The target was a response regulator from Hyphomicrobiales: MDRTGSDSRPDDLKDRRVLIVEDEFFIAEDIAQAVQLLGGSVLGPVGDLSDALAMIARTPPDLAVLDINLSGEMVFPAAEELRRRGIPFVFQTGYSGGQLPAGPFATVPCWSKPYDVHELSRMLARMAE

The starting binder was a nanobody, numbered sequentially along its chain: QVQLAESGGGLVQAGGSLRLSCAASGRTSSLSAVGWFRQAPGKERDFVAGILLKTGTTYYADSVKGRFTITRDNYKNTLYLQMDSLKPEDTAVYYCKGRVKYDGSGTPEEVWGQGTLVTVSS

Predicted structure:
Amino acid sequence: MDRTGSDSRPDDLKDRRVLIVEDEFFIAEDIAQAVQLLGGSVLGPVGDLSDALAMIARTPPDLAVLDINLSGEMVFPAAEELRRRGIPFVFQTGYSGGQLPAGPFATVPCWSKPYDVHELSRMLARMAE
Amino acid sequence: QVQLAESGGGLVQAGGSLRLSCAASGRTSSLSAVGWFRQAPGKERDFVAGILLKTGTTYYADSVKGRFTITRDNYKNTLYLQMDSLKPEDTAVYYCKGRVKYDGSGTPEEVWGQGTLVTVSS
Repeated sequence: MDRTGSDSRPDDLKDRRVLIVEDEFFIAEDIAQAVQLLGGSVLGPVGDLSDALAMIARTPPDLAVLDINLSGEMVFPAAEELRRRGIPFVFQTGYSGGQLPAGPFATVPCWSKPYDVHELSRMLARMAE
Repeated sequence: QVQLAESGGGLVQAGGSLRLSCAASGRTSSLSAVGWFRQAPGKERDFVAGILLKTGTTYYADSVKGRFTITRDNYKNTLYLQMDSLKPEDTAVYYCKGRVKYDGSGTPEEVWGQGTLVTVSS
């Protein structure tokens, strides 16, 4: 019998290292808190492409949340490196719209930037399934 | 349950420097993030800089990158904003804002300090 309530649970990310690539302070903090609430570990957060690539190389994550547009710099080189390594990830987009994923990333989930920790927790739990 | 108090504001010439302090008291371990905001006359409060306390990651608004630096003294529960190369457009009341750790219920709580005035004269 399934439990009633949320799809996320405190252990859903236990022992998982989650890379967060996000250049906006409040969004990065919201995602980090959601990861920690689910028992996961945060890598970063990092706010630009070069730091993201360095983090992937130094400490490969178990999964990642990628903001597509990092103050005018696109995250796709980091997404390509994660894909090459078989590391699951999702994209986030800004409210005003950025470049949408195409080509090898067309099937990667893409989420509008959430402002609600419950929505973030549900998204992260689904990623870990 | 947590209080924030800013200090260090004042009058400074363009090109000068100031260091602001944000001292936390009460249940300071409940904070997850602390940020600086500023409000110029007739404008809304704008983000200036912030720090995620667990990871130490810092963020800066584009208008202050390279000029402002966050540091902290965990022993004193105090966050500092070092402001260098000040410009007249940096004139504002500066506030620190804390976010309380989210425990899985409700909306994350926020707390503001009282503000400290920075005036940069040309």

The site centered on a target helix bearing exposed Phe25 and Phe26, acidic Glu29 and Asp30, and then Gln33 and Leu37. Loops containing Glu22 and Pro45 lay to one side, and a helix carrying Val117 and His118 to the other. The binder covered the phenylalanines partly with framework Phe37 and Phe47, while CDR2 reached toward Pro45 and CDR3 toward His118. Every structure, and every gain, loss or tie described here, was estimated by computation rather than measured.

The first step changed tyrosine 102 to tryptophan and proline 108 to histidine, both in CDR3. The variant was predicted to engage the target more strongly than the starting design, and became the reference. Trp102 kept the backbone hydrogen bond to target Gln33 and contact with Val117, trading Leu37 and a hydrogen bond to His118 for packing against Gln33 and Ala34. His108 brushed target Asp30 and Gln33, where proline had made no lasting contact. Either substitution could have helped.

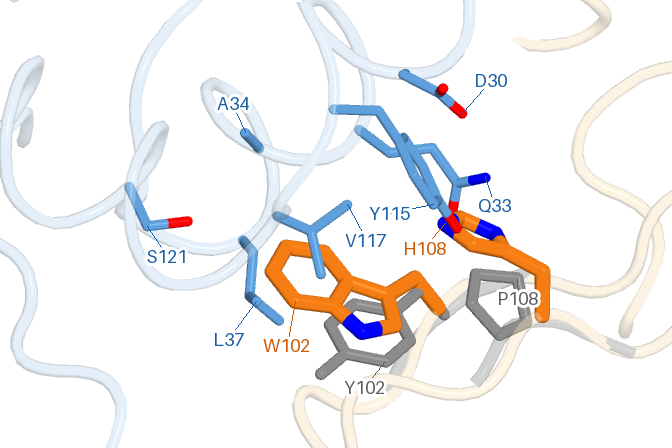
Tyrosine 102 to tryptophan and proline 108 to histidine near target Asp30, Gln33, Ala34 and Val117, with old side chains gray, new ones orange and target residues blue. Each close-up shows one of several predicted models, with close polar atoms joined by dashes; only those that persist from model to model count as bonds in the text.

Changing tyrosine 59 to tryptophan, tryptophan 102 to tyrosine and glycine 104 to arginine was, by prediction, a severe impairment. No reliable binding arrangement emerged. In CDR2, Tyr59 had hydrogen-bonded to the backbone of target Glu22 while resting against Asp23, Phe25 and Ala28, a niche that a bulkier indole might not fit. Arginine could also have crowded target Leu37 and His118, which Gly104 had grazed.

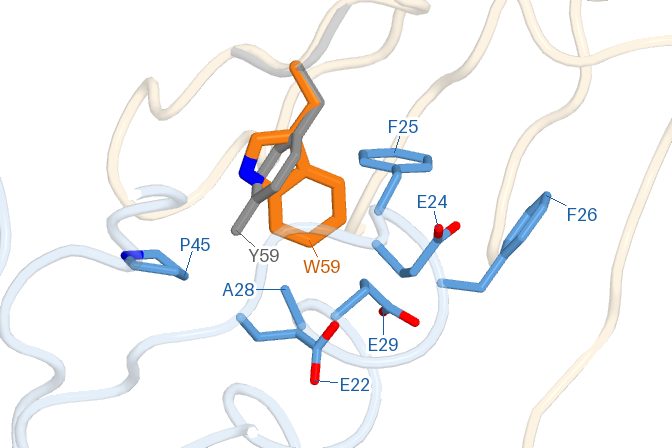
Tyrosine 59 to tryptophan, laid onto the earlier pose near target Glu22, Phe25 and Ala28.

Next, lysine 97 to proline with arginine 99 to glutamate sharply lowered predicted binding. The complex could not be modelled convincingly. Arg99 in CDR3 had formed salt bridges with target Glu29 and Asp30, so glutamate would bring like charges together. Lys97 had only skimmed target Phe26, but proline might have distorted the base of the loop.

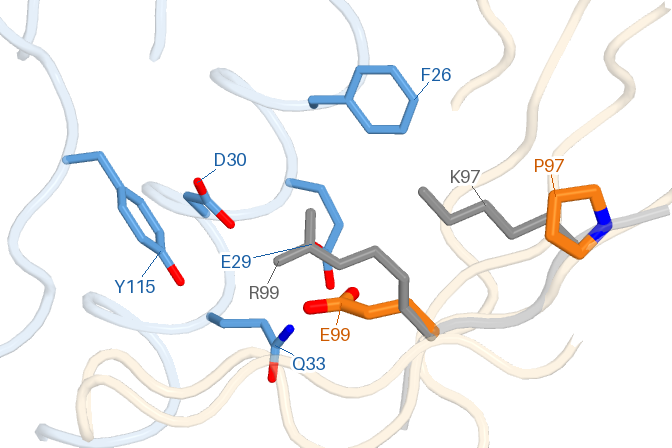
Lysine 97 to proline and arginine 99 to glutamate, laid onto the earlier pose near target Phe26, Glu29 and Asp30.

In CDR2, leucine 52 to isoleucine with threonine 57 to serine gave a predicted affinity gain, and both were carried forward. Ile52 met the same target residues as leucine: Phe25, Glu29 and Pro45. Ser57 retained threonine's hydrogen bond to the target backbone at Gly44 and added one at Pro45, while binder Thr55 also bonded to Gly44. Exposed backbone offers good partners for small hydroxyl side chains, which may explain the gain, though neither substitution was tried alone.

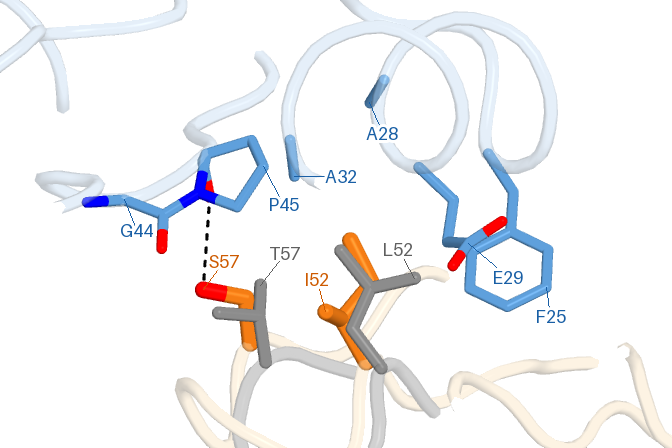
Leucine 52 to isoleucine and threonine 57 to serine beside target Phe25, Glu29, Gly44 and Pro45.

Checked computationally, lysine 54 to serine, tryptophan 102 to tyrosine and histidine 108 to proline together looked about even with the reference, which was retained. Ser54 replaced packing against target Gln36 with a hydrogen bond. Tyr102 preserved the backbone bond to target Gln33 and contact with Leu37, whereas Pro108 lost histidine's bonds to Asp30 and Gln33. The changes may have offset one another, but tyrosine was evidently tolerable at 102.

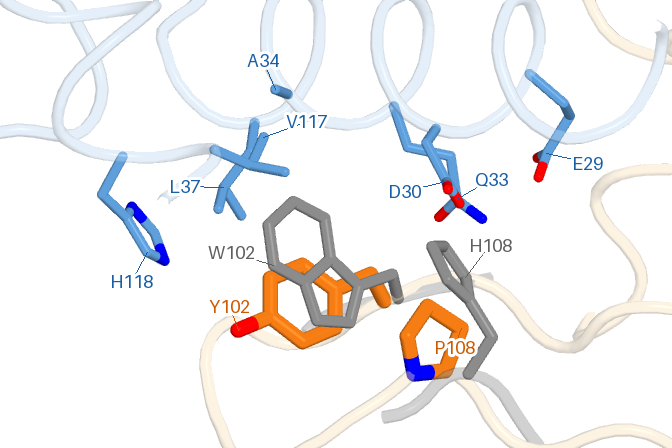
Tryptophan 102 to tyrosine and histidine 108 to proline near target Asp30, Gln33, Leu37 and His118.

The variant with valine 34 to methionine, lysine 54 to leucine and glycine 106 to leucine was expected to bind about as strongly as the reference, and was not kept. Met34 in CDR1, like valine, scarcely reached target Phe25. Leu54 added target Val42 to the Gln36 contact, and Leu106 in CDR3 reached target His118, where glycine had no stable partner. This extra peripheral packing brought no net benefit.

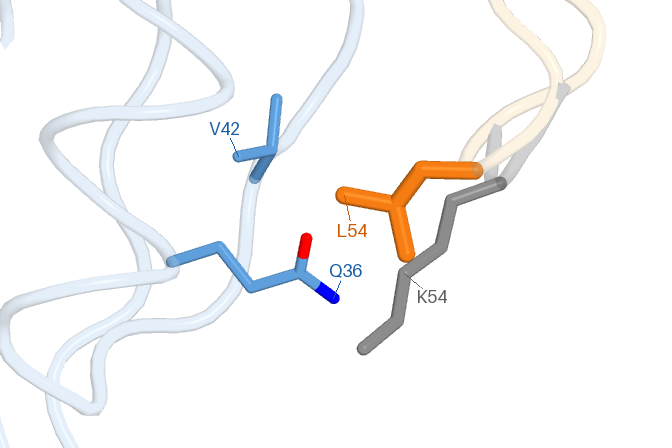
Lysine 54 to leucine beside target Gln36 and Val42.

Threonine 55 to tyrosine with tryptophan 102 to histidine was a probable impairment of binding. Tyr55 lay against target Ala32, Val42 and Pro45 and hydrogen-bonded to Gln36, but gave up threonine's bond to Gly44. The smaller, more polar His102 lost tryptophan's hold on target Gln33, Leu37 and Val117, and binder Ser32 also parted from Gln33. These losses apparently outweighed the new contacts.

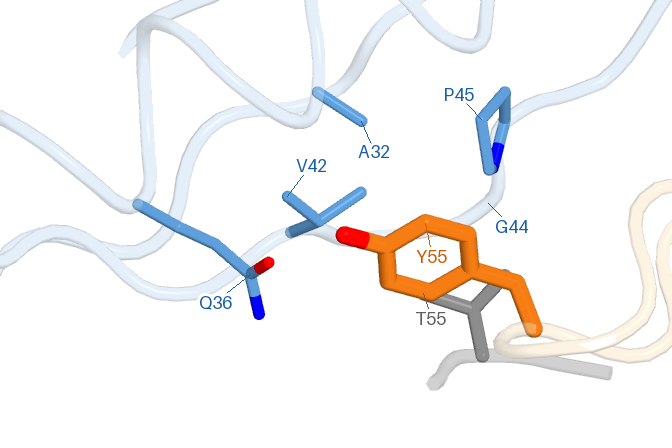
Threonine 55 to tyrosine among target Ala32, Gln36, Val42, Gly44 and Pro45.

Serine 32 to aspartate with arginine 99 to alanine greatly reduced predicted binding. The variant had no dependable placement on the target. Ser32 in CDR1 had hydrogen-bonded to target Glu29 and Gln33, so aspartate would add negative charge beside an acid. Alanine meanwhile removed the arginine that had paired with target Glu29 and Asp30, leaned on Phe26 and bonded to its backbone.

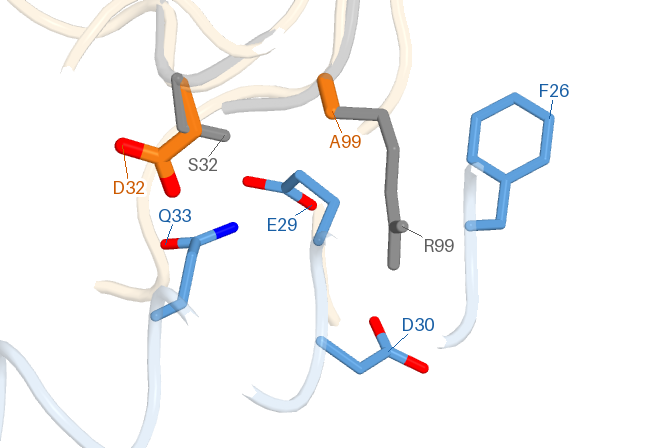
Serine 32 to aspartate and arginine 99 to alanine, laid onto the earlier pose near target Phe26, Glu29, Asp30 and Gln33.

Isoleucine 52 to phenylalanine with glycine 106 to alanine produced a loss in computed affinity. Phe52 added target Ala28 to isoleucine's contacts, but binder Tyr59 lost that same residue, and Arg99 lost its backbone partner at target Phe26. Since position 106 stayed clear of the target, the larger ring may have been responsible, gaining contact by displacing a neighbor.

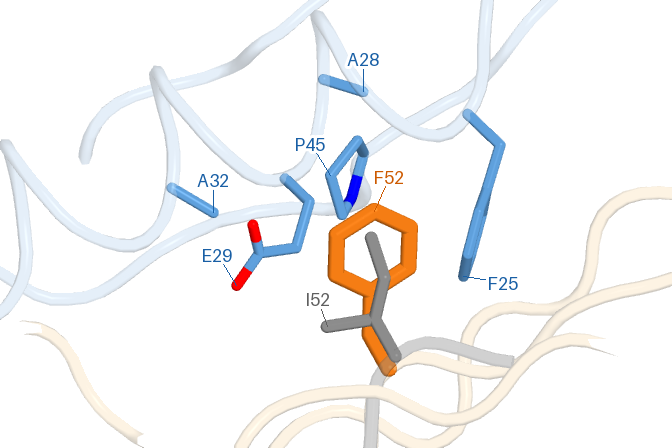
Isoleucine 52 to phenylalanine against target Phe25, Ala28, Glu29 and Pro45.

In the calculations, glycine 50 to leucine, lysine 97 to tyrosine and arginine 99 to tyrosine looked like a major downgrade. No credible complex was found. Gly50 and Lys97 had sat by target Phe25 and Phe26, respectively, where added bulk might clash. Tyrosine at 99 could in principle cover Phe26, but could not replace arginine's salt bridges.

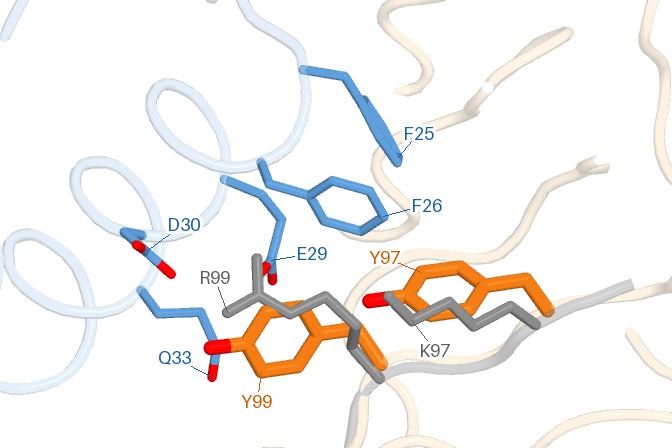
Lysine 97 to tyrosine and arginine 99 to tyrosine, laid onto the earlier pose near target Phe25, Phe26, Glu29 and Asp30.

The variant with tyrosine 59 to histidine and lysine 97 to serine was predicted to bind far less strongly than the reference. Ser97 still touched target Phe26, but His59 kept only Phe25, losing Asp23, Ala28 and the hydrogen bond to Glu22. The binder shifted, and its Ser32 lost the bond to target Glu29. Tyrosine's reach and hydroxyl seemed the likeliest things missing.

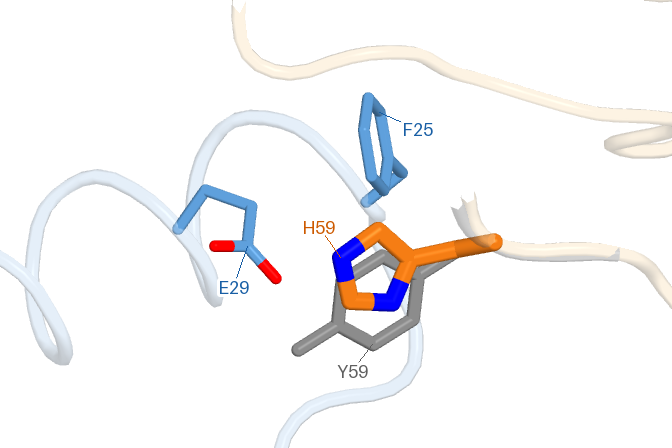
Tyrosine 59 to histidine near target Phe25 and Glu29, with the old binder laid onto the new pose.

Alanine 33 to valine with tryptophan 102 to tyrosine was a probable large setback. Modelling yielded no trustworthy arrangement. Because Tyr102 had been tolerated earlier, suspicion fell on Val33 in CDR1. Alanine had nestled against target Glu29, perhaps leaving no room for a branched side chain.

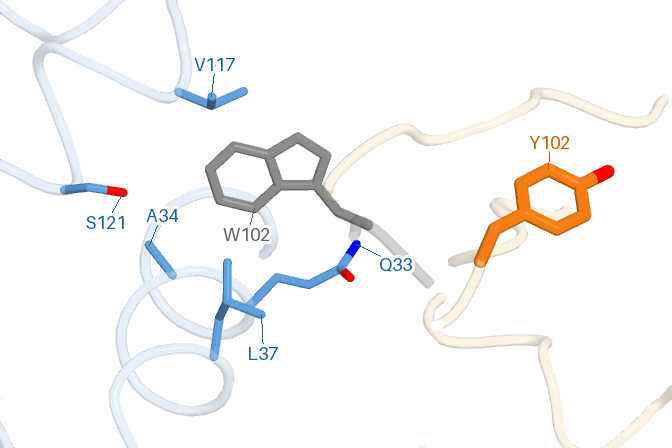
Tryptophan 102 to tyrosine, laid onto the earlier pose near target Gln33, Leu37 and Val117.

Valine 34 to isoleucine, lysine 101 to arginine and glycine 106 to leucine raised predicted binding, giving a new reference. Ile34 remained marginal to target Phe25. Where lysine had merely brushed target Gln33, Arg101 packed against it and formed salt bridges with Glu29 and Asp30. Leu106 filled a largely nonpolar patch of target Ala34, Leu37, Val117 and His118. The backbone of binder Ser105 bonded to Gln33, while Ser32 let go of it. Leu106 had reached only His118 in an earlier, neutral combination, so its fit probably depended on the accompanying substitutions.

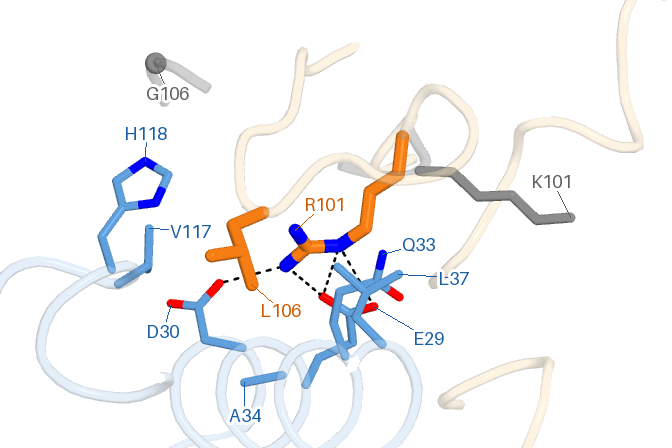
Lysine 101 to arginine and glycine 106 to leucine near target Glu29, Asp30, Leu37, Val117 and His118, with the old binder laid onto the new pose.

Isoleucine 51 to proline with arginine 99 to serine brought a steep loss of predicted affinity. The binder found no well-defined position. Ile51 had hardly met target Phe25, but proline could have disrupted the strand entering CDR2. Serine, short and uncharged, could not reproduce arginine's pairing with target Glu29 and Asp30.

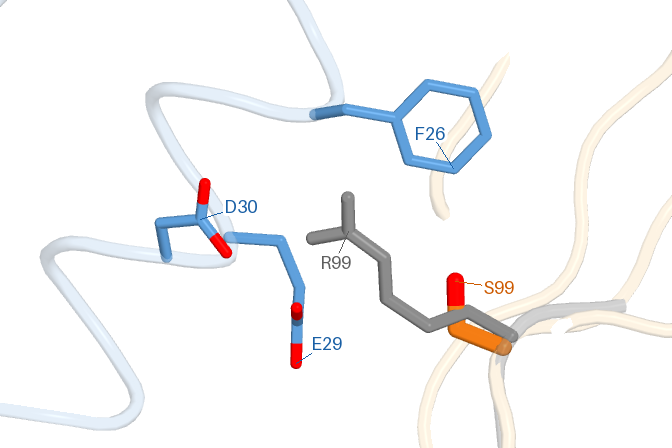
Arginine 99 to serine, laid onto the earlier pose near target Phe26, Glu29 and Asp30.

Assessed by computation, lysine 54 to leucine with histidine 108 to proline looked like a downgrade. Leu54 packed against target Gln36, which lysine had only grazed, and position 108 stayed at the fringe of Asp30. Elsewhere, binder Ser32 regained its bond to target Gln33, but Arg101 lost its salt bridge to Glu29 and Arg99 its bond to the Phe26 backbone. Both substitutions had appeared in neutral variants, and their own contacts did not explain the decline.

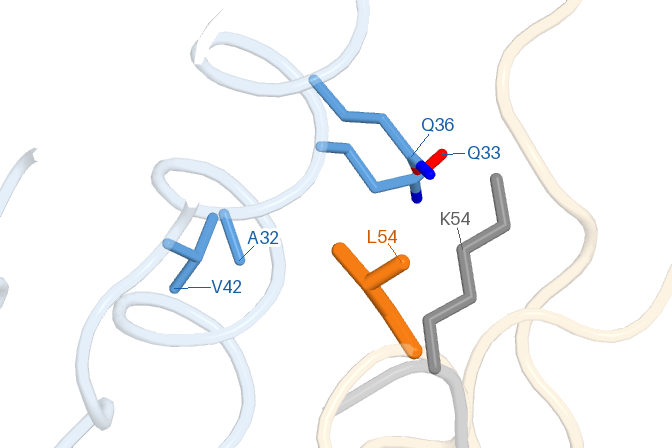
Lysine 54 to leucine near target Gln33 and Gln36.

The best design therefore carried Ile34, Ile52, Ser57, Arg101, Trp102, Leu106 and His108. It had a confidently modelled interface and far better predicted binding than the start. Its sequence was: QVQLAESGGGLVQAGGSLRLSCAASGRTSSLSAIGWFRQAPGKERDFVAGIILKTGSTYYADSVKGRFTITRDNYKNTLYLQMDSLKPEDTAVYYCKGRVRWDGSLTHEEVWGQGTLVTVSS

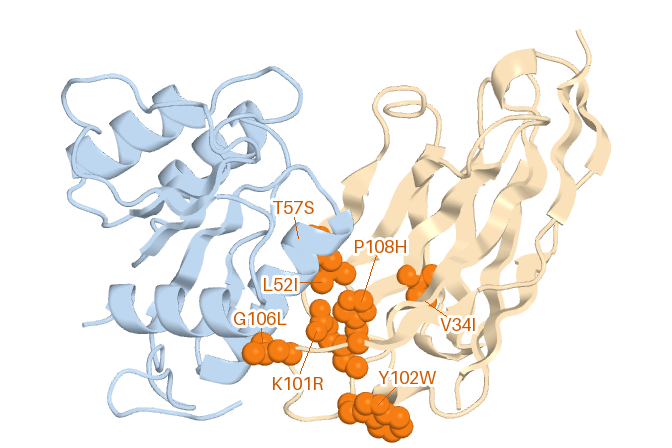
The final complex, with the target pale blue, the binder pale orange and side chains differing from the start as orange spheres.

The predictions favored a binder that met target Glu29 and Asp30 with arginines at 99 and 101, and covered target Phe25 and Phe26 with Phe47, Phe37, Ile52 and Tyr59. They favored tyrosine at 59 for reaching the target's Glu22 backbone, small hydroxyl residues at 55 and 57 beside its Gly44 and Pro45, and leucine at 106 against its Leu37 and Val117. They argued against removing Arg99, placing acids near the acidic pair, enlarging positions 33, 50 or 52, and introducing proline at 51 or 97. Because substitutions always came in groups, these preferences remained inferences, with the most consistent support for Arg99 and Tyr59.